The target is a DUF4352 domain-containing protein from Dyella choica.

Target sequence: MMLIANRARTLILSASVLIMGCAIAKPTTVSLSAGGIQASAKLGKASINSATQAHFVHAQLTLDDKAGKLKAVNLNCFVLVLNEITSDEIHVDSMASVLTDPYPADAKGRIQVPVYWVFSAQNPVDISLLPTARLSIRPGMSSCFHY

Starting minibinder sequence: MKEFLNEKEPAFGIVEHDDGRISVLFKDPKKKFPSFILEADKKDMEKNADKILKQIKKVAKKKGLKVDVSLDEIKKKLKKKGVSIIKAKNIKNQ

In silico complex, binder last:
Amino acid sequence: MMLIANRARTLILSASVLIMGCAIAKPTTVSLSAGGIQASAKLGKASINSATQAHFVHAQLTLDDKAGKLKAVNLNCFVLVLNEITSDEIHVDSMASVLTDPYPADAKGRIQVPVYWVFSAQNPVDISLLPTARLSIRPGMSSCFHY
Amino acid sequence: MKEFLNEKEPAFGIVEHDDGRISVLFKDPKKKFPSFILEADKKDMEKNADKILKQIKKVAKKKGLKVDVSLDEIKKKLKKKGVSIIKAKNIKNQ
């Protein structure tokens, strides 16, 4: 009957979930509009670094200036906010571009870049709450967008 | 890892994780946890050893430290499993 099949299926699924660990795999996209720039981050893998106790949240960051005038951006202006906790750092997740600052836009005023945000151990986060995250501009930053 | 986390002097660490990513870390002996510098996939890190060395030296300089490590040593450490330690010294040492 269905109850017996459900119980057996539940046990198998529970064992599989226990093996998978704590990583969050839900596809969440967070967005921000600022000064004619449309920014979005498709959130990916999230993990804890056992050495630093920091939480890492990976994303594909897209910036689009519809006017096509954006030349570069200070990526450090972009923060992920999770349960009122602001990320400490953003990094490009590509060694080819990791030291590029400010980060250049293409000829159409667009940026597409793999990044990760770091939440340091001093500001512990609950990464199970990632579906509630917000993309924001760090307060007090000037010169975020270079035209 | 245990040795790096318990370093009595300032040090950098090149750490390979089980998922095949490499982190570059800094251990301040006055702090409980190391701070983060760079991370990427192992192959990407190995192709960019020059940028890793550049960033380690930049971070060391900002902290009043120097490191005595060559590019070839960085390349070797990136291939090593586990943790490689790069000790740092105060620039004020005469």

All structures and binding outcomes here are computational predictions, and none has been measured.

The first variant is M1F/F36Y. The binder's M1 rests on target A51, while F36, in its third strand, lies against target F56, H91, Y116 and V118. The pair scores below the starting design. F1 reaches target T52, and Y36 hydrogen-bonds to target N49 and T52, but the binder shifts and loses salt bridges to target K45 and D93. Accommodating the new hydroxyl may force that shift, though M1F could also contribute.

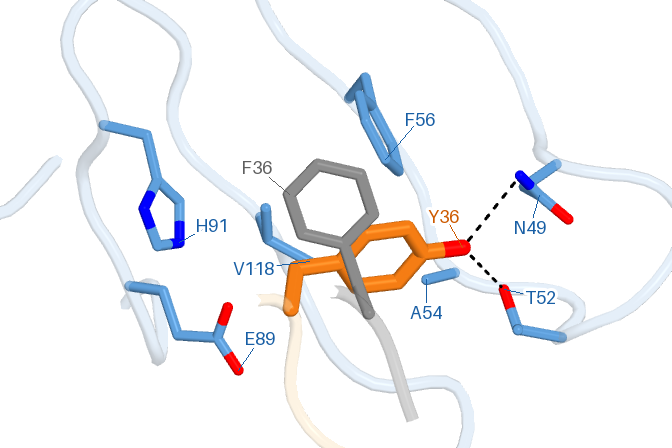
F36Y beside target N49, T52, F56, H91 and V118, with the old side chain gray, the new one orange and target residues blue. Throughout, dashed lines are the polar contacts of just the one model drawn; the text goes by what most predictions agree on, which may be fewer bonds.

I52Y replaces an isoleucine in the binder's second helix that touches target M95. The variant ranks far lower than the start. No reliable binding arrangement emerges, perhaps because the aromatic ring is too large for the space beside the methionine.

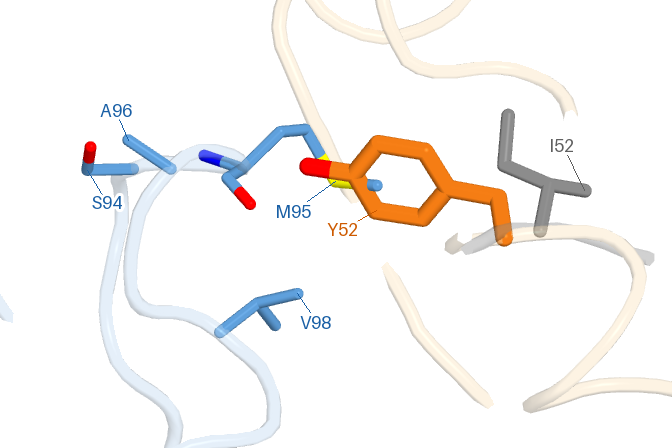
I52Y laid onto the earlier design's pose, near target S94, M95, A96 and V98.

F33Y/D44N alters a binder loop residue lying on target T52 and Q53, and a helix residue that both touches target M95 and hydrogen-bonds to its backbone. It comes out far behind in the prediction. The complex cannot be modelled with confidence, leaving the effects of the added hydroxyl and the lost charge unresolved.

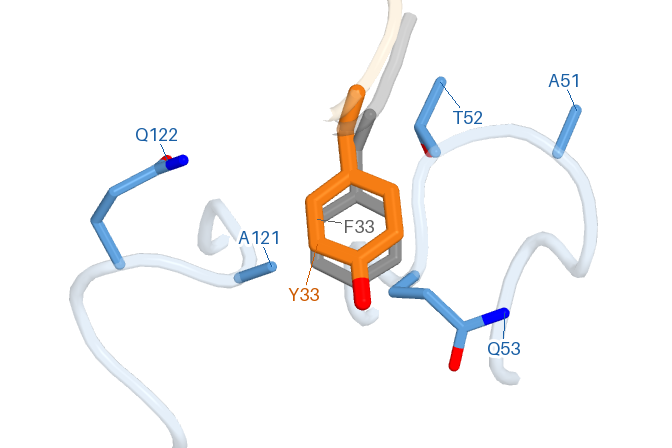
F33Y near target A51, T52, Q53 and Q122.

In D19L/L38I, the binder's D19 starts in a salt bridge with target K45, and L38, in the third strand, only grazes target M95, V98 and Y116. This variant scores below the start. I38 settles against M95 and V98, but L19 finds no lasting partner. Either the missing charge pair or the branching of isoleucine close to the backbone could be responsible.

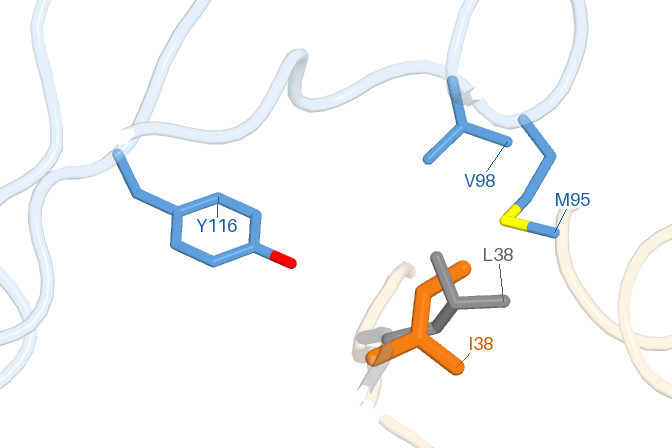
L38I with target M95, V98 and Y116.

L38Y puts an aromatic ring at that same lightly touching position. It ranks far lower, and the binder's placement becomes uncertain. The leucine's light contact apparently does not mean there is room for a tyrosine.

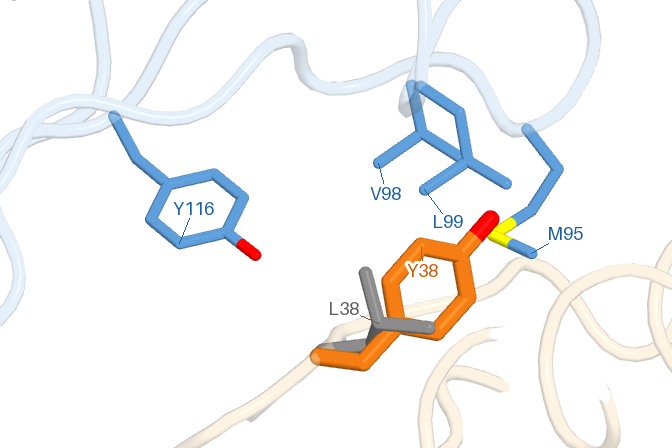
L38Y laid onto the earlier design's pose, among target M95, V98, L99 and Y116.

K54G removes a side chain in the binder's second helix that brushes target L99. The prediction puts it behind the start. Glycine makes no stable contact, and binder K51 also loses its packing on L99. Since glycine tends to destabilize helices, the substitution may loosen this whole stretch.

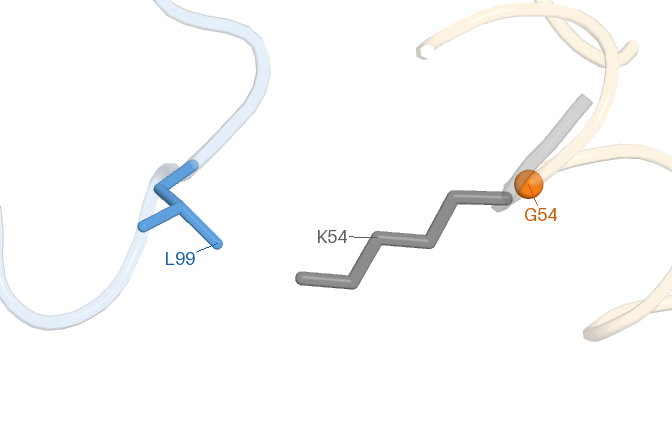
K54G beside target L99.

F33V/K51I changes the binder phenylalanine on target T52 and Q53, along with a helix lysine that lies over target M95 and L99 and hydrogen-bonds to the backbone of M95 and A96. The variant comes out ahead in the prediction and becomes the best design so far. V33 only skims target A51 and T52, while I51 keeps the packing on M95 and L99 without the hydrogen bonds. A nonpolar side chain plausibly suits this greasy patch better than a charged one, although the gain cannot be assigned to either substitution alone.

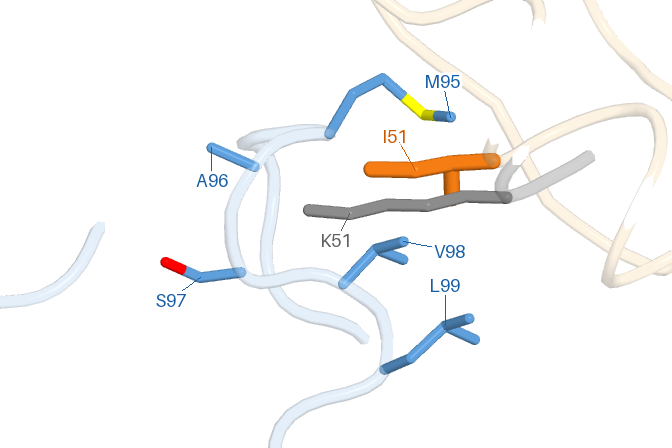
K51I with target M95, A96, V98 and L99.

On this new background, L38Q/A40V replaces two binder strand residues that both contact target M95. It scores far below the best design so far. No dependable model of the complex results. Glutamine would bring a polar amide into nonpolar surroundings and valine could crowd the methionine, so either might be the cause.

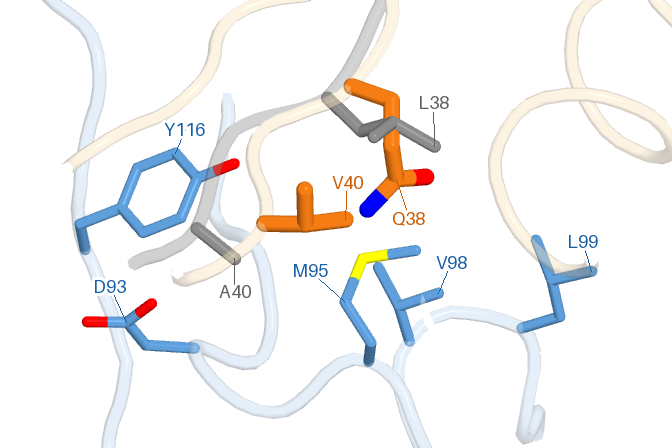
L38Q/A40V laid onto the earlier design's pose, near target D93, M95, V98 and Y116.

Next is E39N/Q55L. The binder's E39 lies against target F56 and makes a backbone hydrogen bond to target Y116, while Q55, in the second helix, touches target L99. The pair ranks higher, and both substitutions join F33V/K51I in the best design so far. N39 preserves the glutamate's contacts, and L55 covers target V98 as well as L99. Broader hydrophobic packing is a likely benefit, though removing the charge at 39 may also help. The salt bridges to target K45 and D93 disappear, suggesting that they are dispensable.

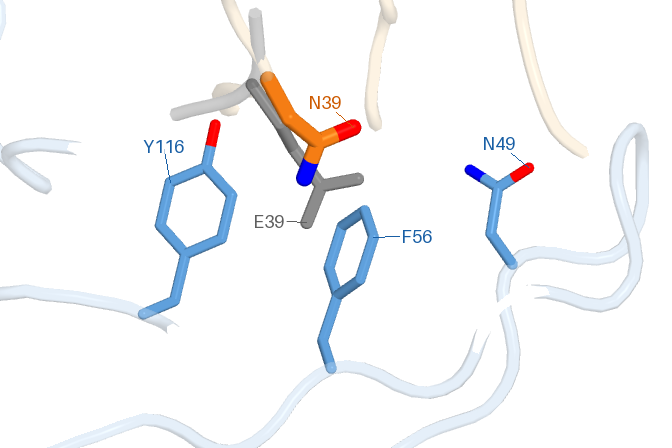
E39N with target N49, F56 and Y116.

H17N/L38K changes a histidine in the binder's first strand, which hydrogen-bonds to target N49 and touches A51, together with the leucine now packed on target M95 and V98. The variant falls far behind in the prediction. N17 hydrogen-bonds to target S50 and K38 to the backbone of target V92, while binder F36 loses contact with target N49 and T52. The new bonds may not repay the cost of placing a charge among nonpolar side chains.

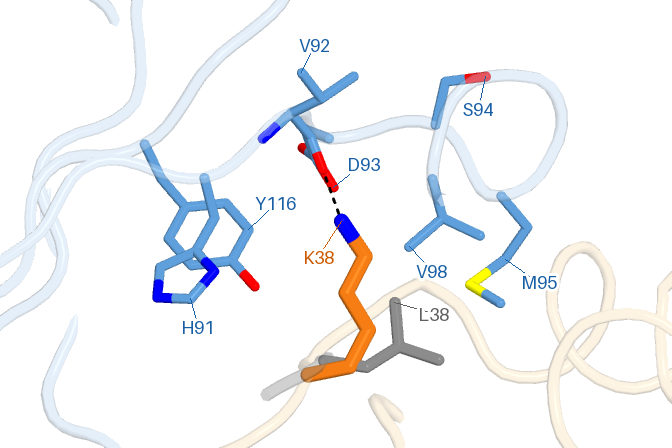
L38K among target V92, M95, V98 and Y116.

L38K alone replaces the leucine on target M95 and V98 while leaving binder H17 in place. It too ranks far lower than the best design so far, with no trustworthy placement of the binder. The lysine is therefore enough to cause a large predicted loss, probably because its charge is poorly tolerated in this hydrophobic setting.

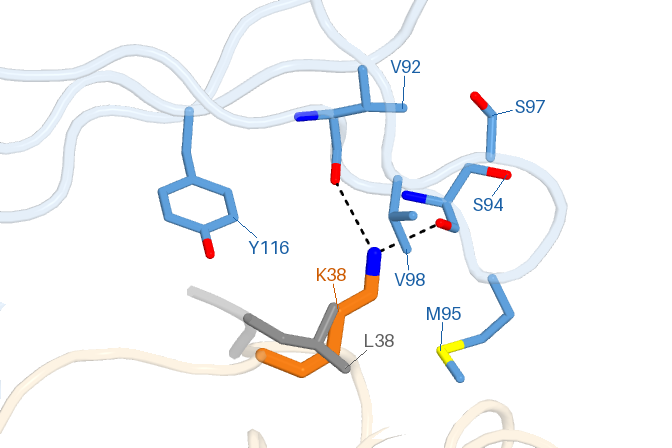
L38K near target V92, M95, V98 and Y116.

H17M exchanges the binder histidine that meets target N49 and A51 for a flexible, nonpolar side chain. This scores below the best design so far. M17 makes only glancing contact with target N49 and S50, and binder F36 again loses N49 and T52. The salt bridges to target K45 and D93 return without rescuing the design. Position 17 seems to need a hydrogen-bonding group.

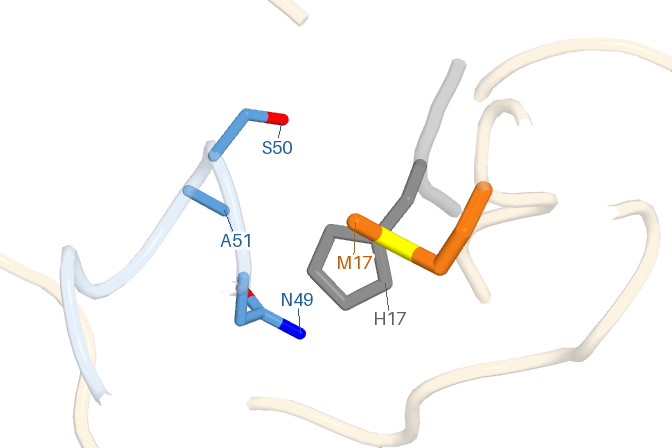
H17M beside target N49, S50 and A51.

K47E reverses the charge of a residue in the binder's second helix that has no persistent contact with the target. The variant ranks about level and is not carried forward. E47 also stays clear of the target, which probably explains the indifference.

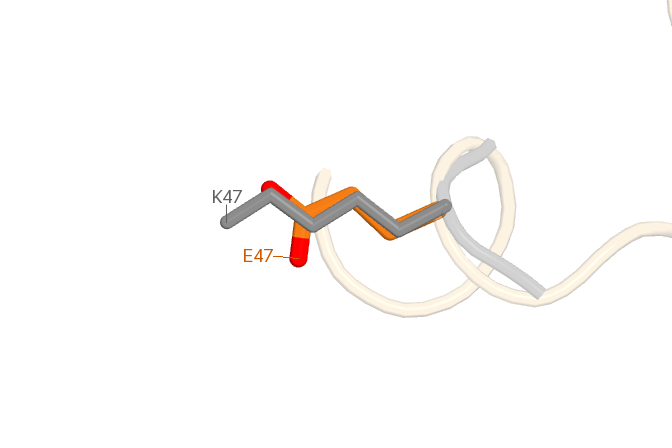
K47E, with no target residue close enough to be drawn.

L55F/K58Y acts farther along that helix, where L55 covers target V98 and L99 and K58 hydrogen-bonds to the backbone of L99. The prediction places it far behind the best design so far. F55 retains the leucine's partners and Y58 hydrogen-bonds to target D101, but binder F36 loses its backbone hydrogen bond to target H91. One or both rings may push the binder out of its close fit.

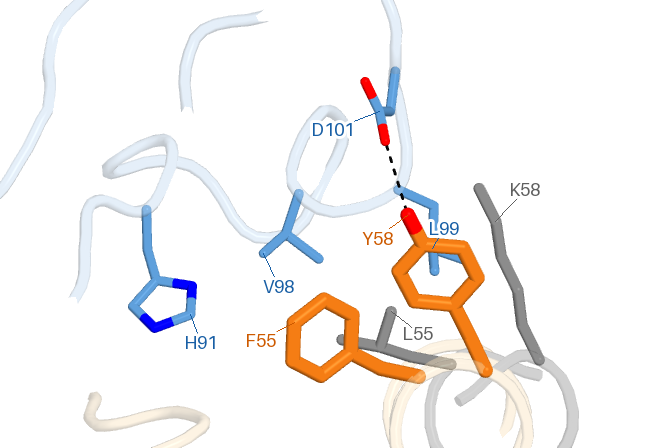
L55F/K58Y with target H91, V98, L99 and D101.

H17N by itself replaces the histidine at target N49 and A51, with binder L38 retained. It scores above the best design so far and takes its place. N17 hydrogen-bonds to target N49, S50 and the backbone of A51. Nearby, binder V15 now meets A51, and binder D18 lies against S50 with a backbone hydrogen bond. The compact amide, both a donor and an acceptor, appears to let this segment nestle against the target loop. In the earlier pairing, L38K evidently masked this benefit.

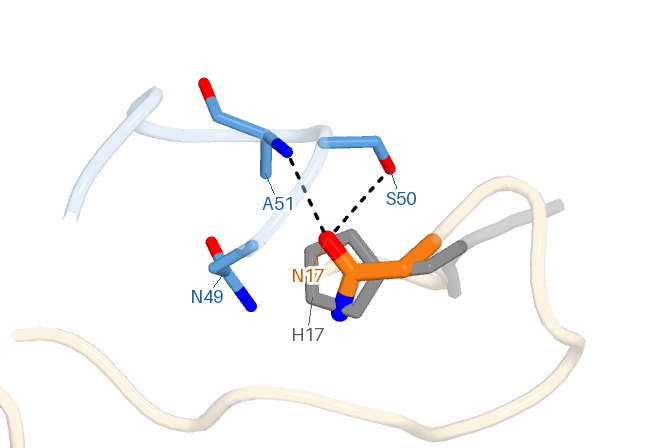
H17N with target N49, S50 and A51.

L55I swaps the binder leucine on target V98 and L99 for its isomer. The variant ranks far lower than the best design so far. I55 keeps L99 but loses V98, and the distant N17 loses its bonds to target S50 and A51. Branching nearer the backbone may shorten the side chain's reach and tilt the binder, so shape seems to matter as much as hydrophobicity.

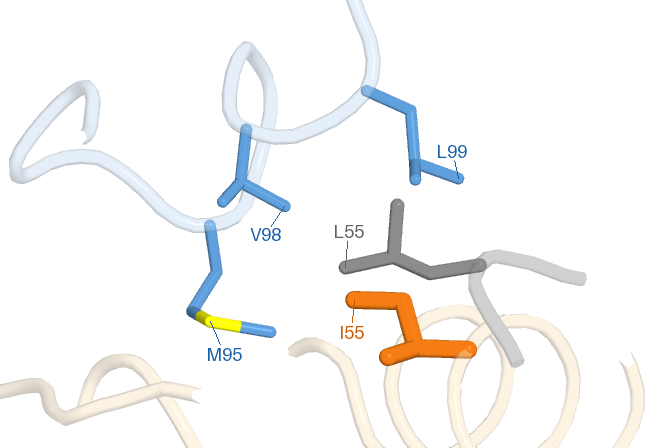
L55I near target M95, V98 and L99.

The best design overall carries H17N/F33V/E39N/K51I/Q55L. It comes out far ahead of the start in the prediction, with a confidently modelled interface.

Final sequence: MKEFLNEKEPAFGIVENDDGRISVLFKDPKKKVPSFILNADKKDMEKNADIILKLIKKVAKKKGLKVDVSLDEIKKKLKKKGVSIIKAKNIKNQ

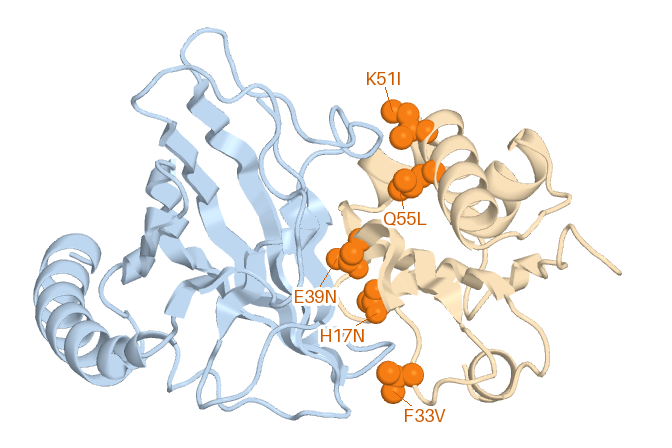
The final complex, with the target pale blue, the binder pale orange and side chains that differ from the start shown as orange spheres.

The predictions favor a binder that covers the target's hydrophobic M95, V98 and L99 with well-fitted aliphatic side chains: leucine at 38 and 55, isoleucine at 51 and 52, and alanine at 40. Leucine 38 outranks every replacement tried, though isoleucine and glutamine were tested only in pairs. In the same strand, the favored design seats F36 against target F56, H91 and V118, and makes backbone hydrogen bonds from positions 36 and 39 to target E89, H91 and Y116. At the target's N49–A51 segment, the preference is for a compact hydrogen-bonding side chain, asparagine, at binder position 17. Valine at 33 and asparagine at 39 belong to the best combination, but their individual value is unknown.

The predictions disfavor tyrosine at 38 or 52, lysine at 38, methionine at 17, glycine at 54 and isoleucine at 55. Variants that add aromatic bulk at 55 and 58, or a hydroxyl at 33 or 36, also rank lower, although always with more than one substitution at once. Salt bridges to target K45 and D93 appear to count for less than a close fit across the hydrophobic patch and the polar loop.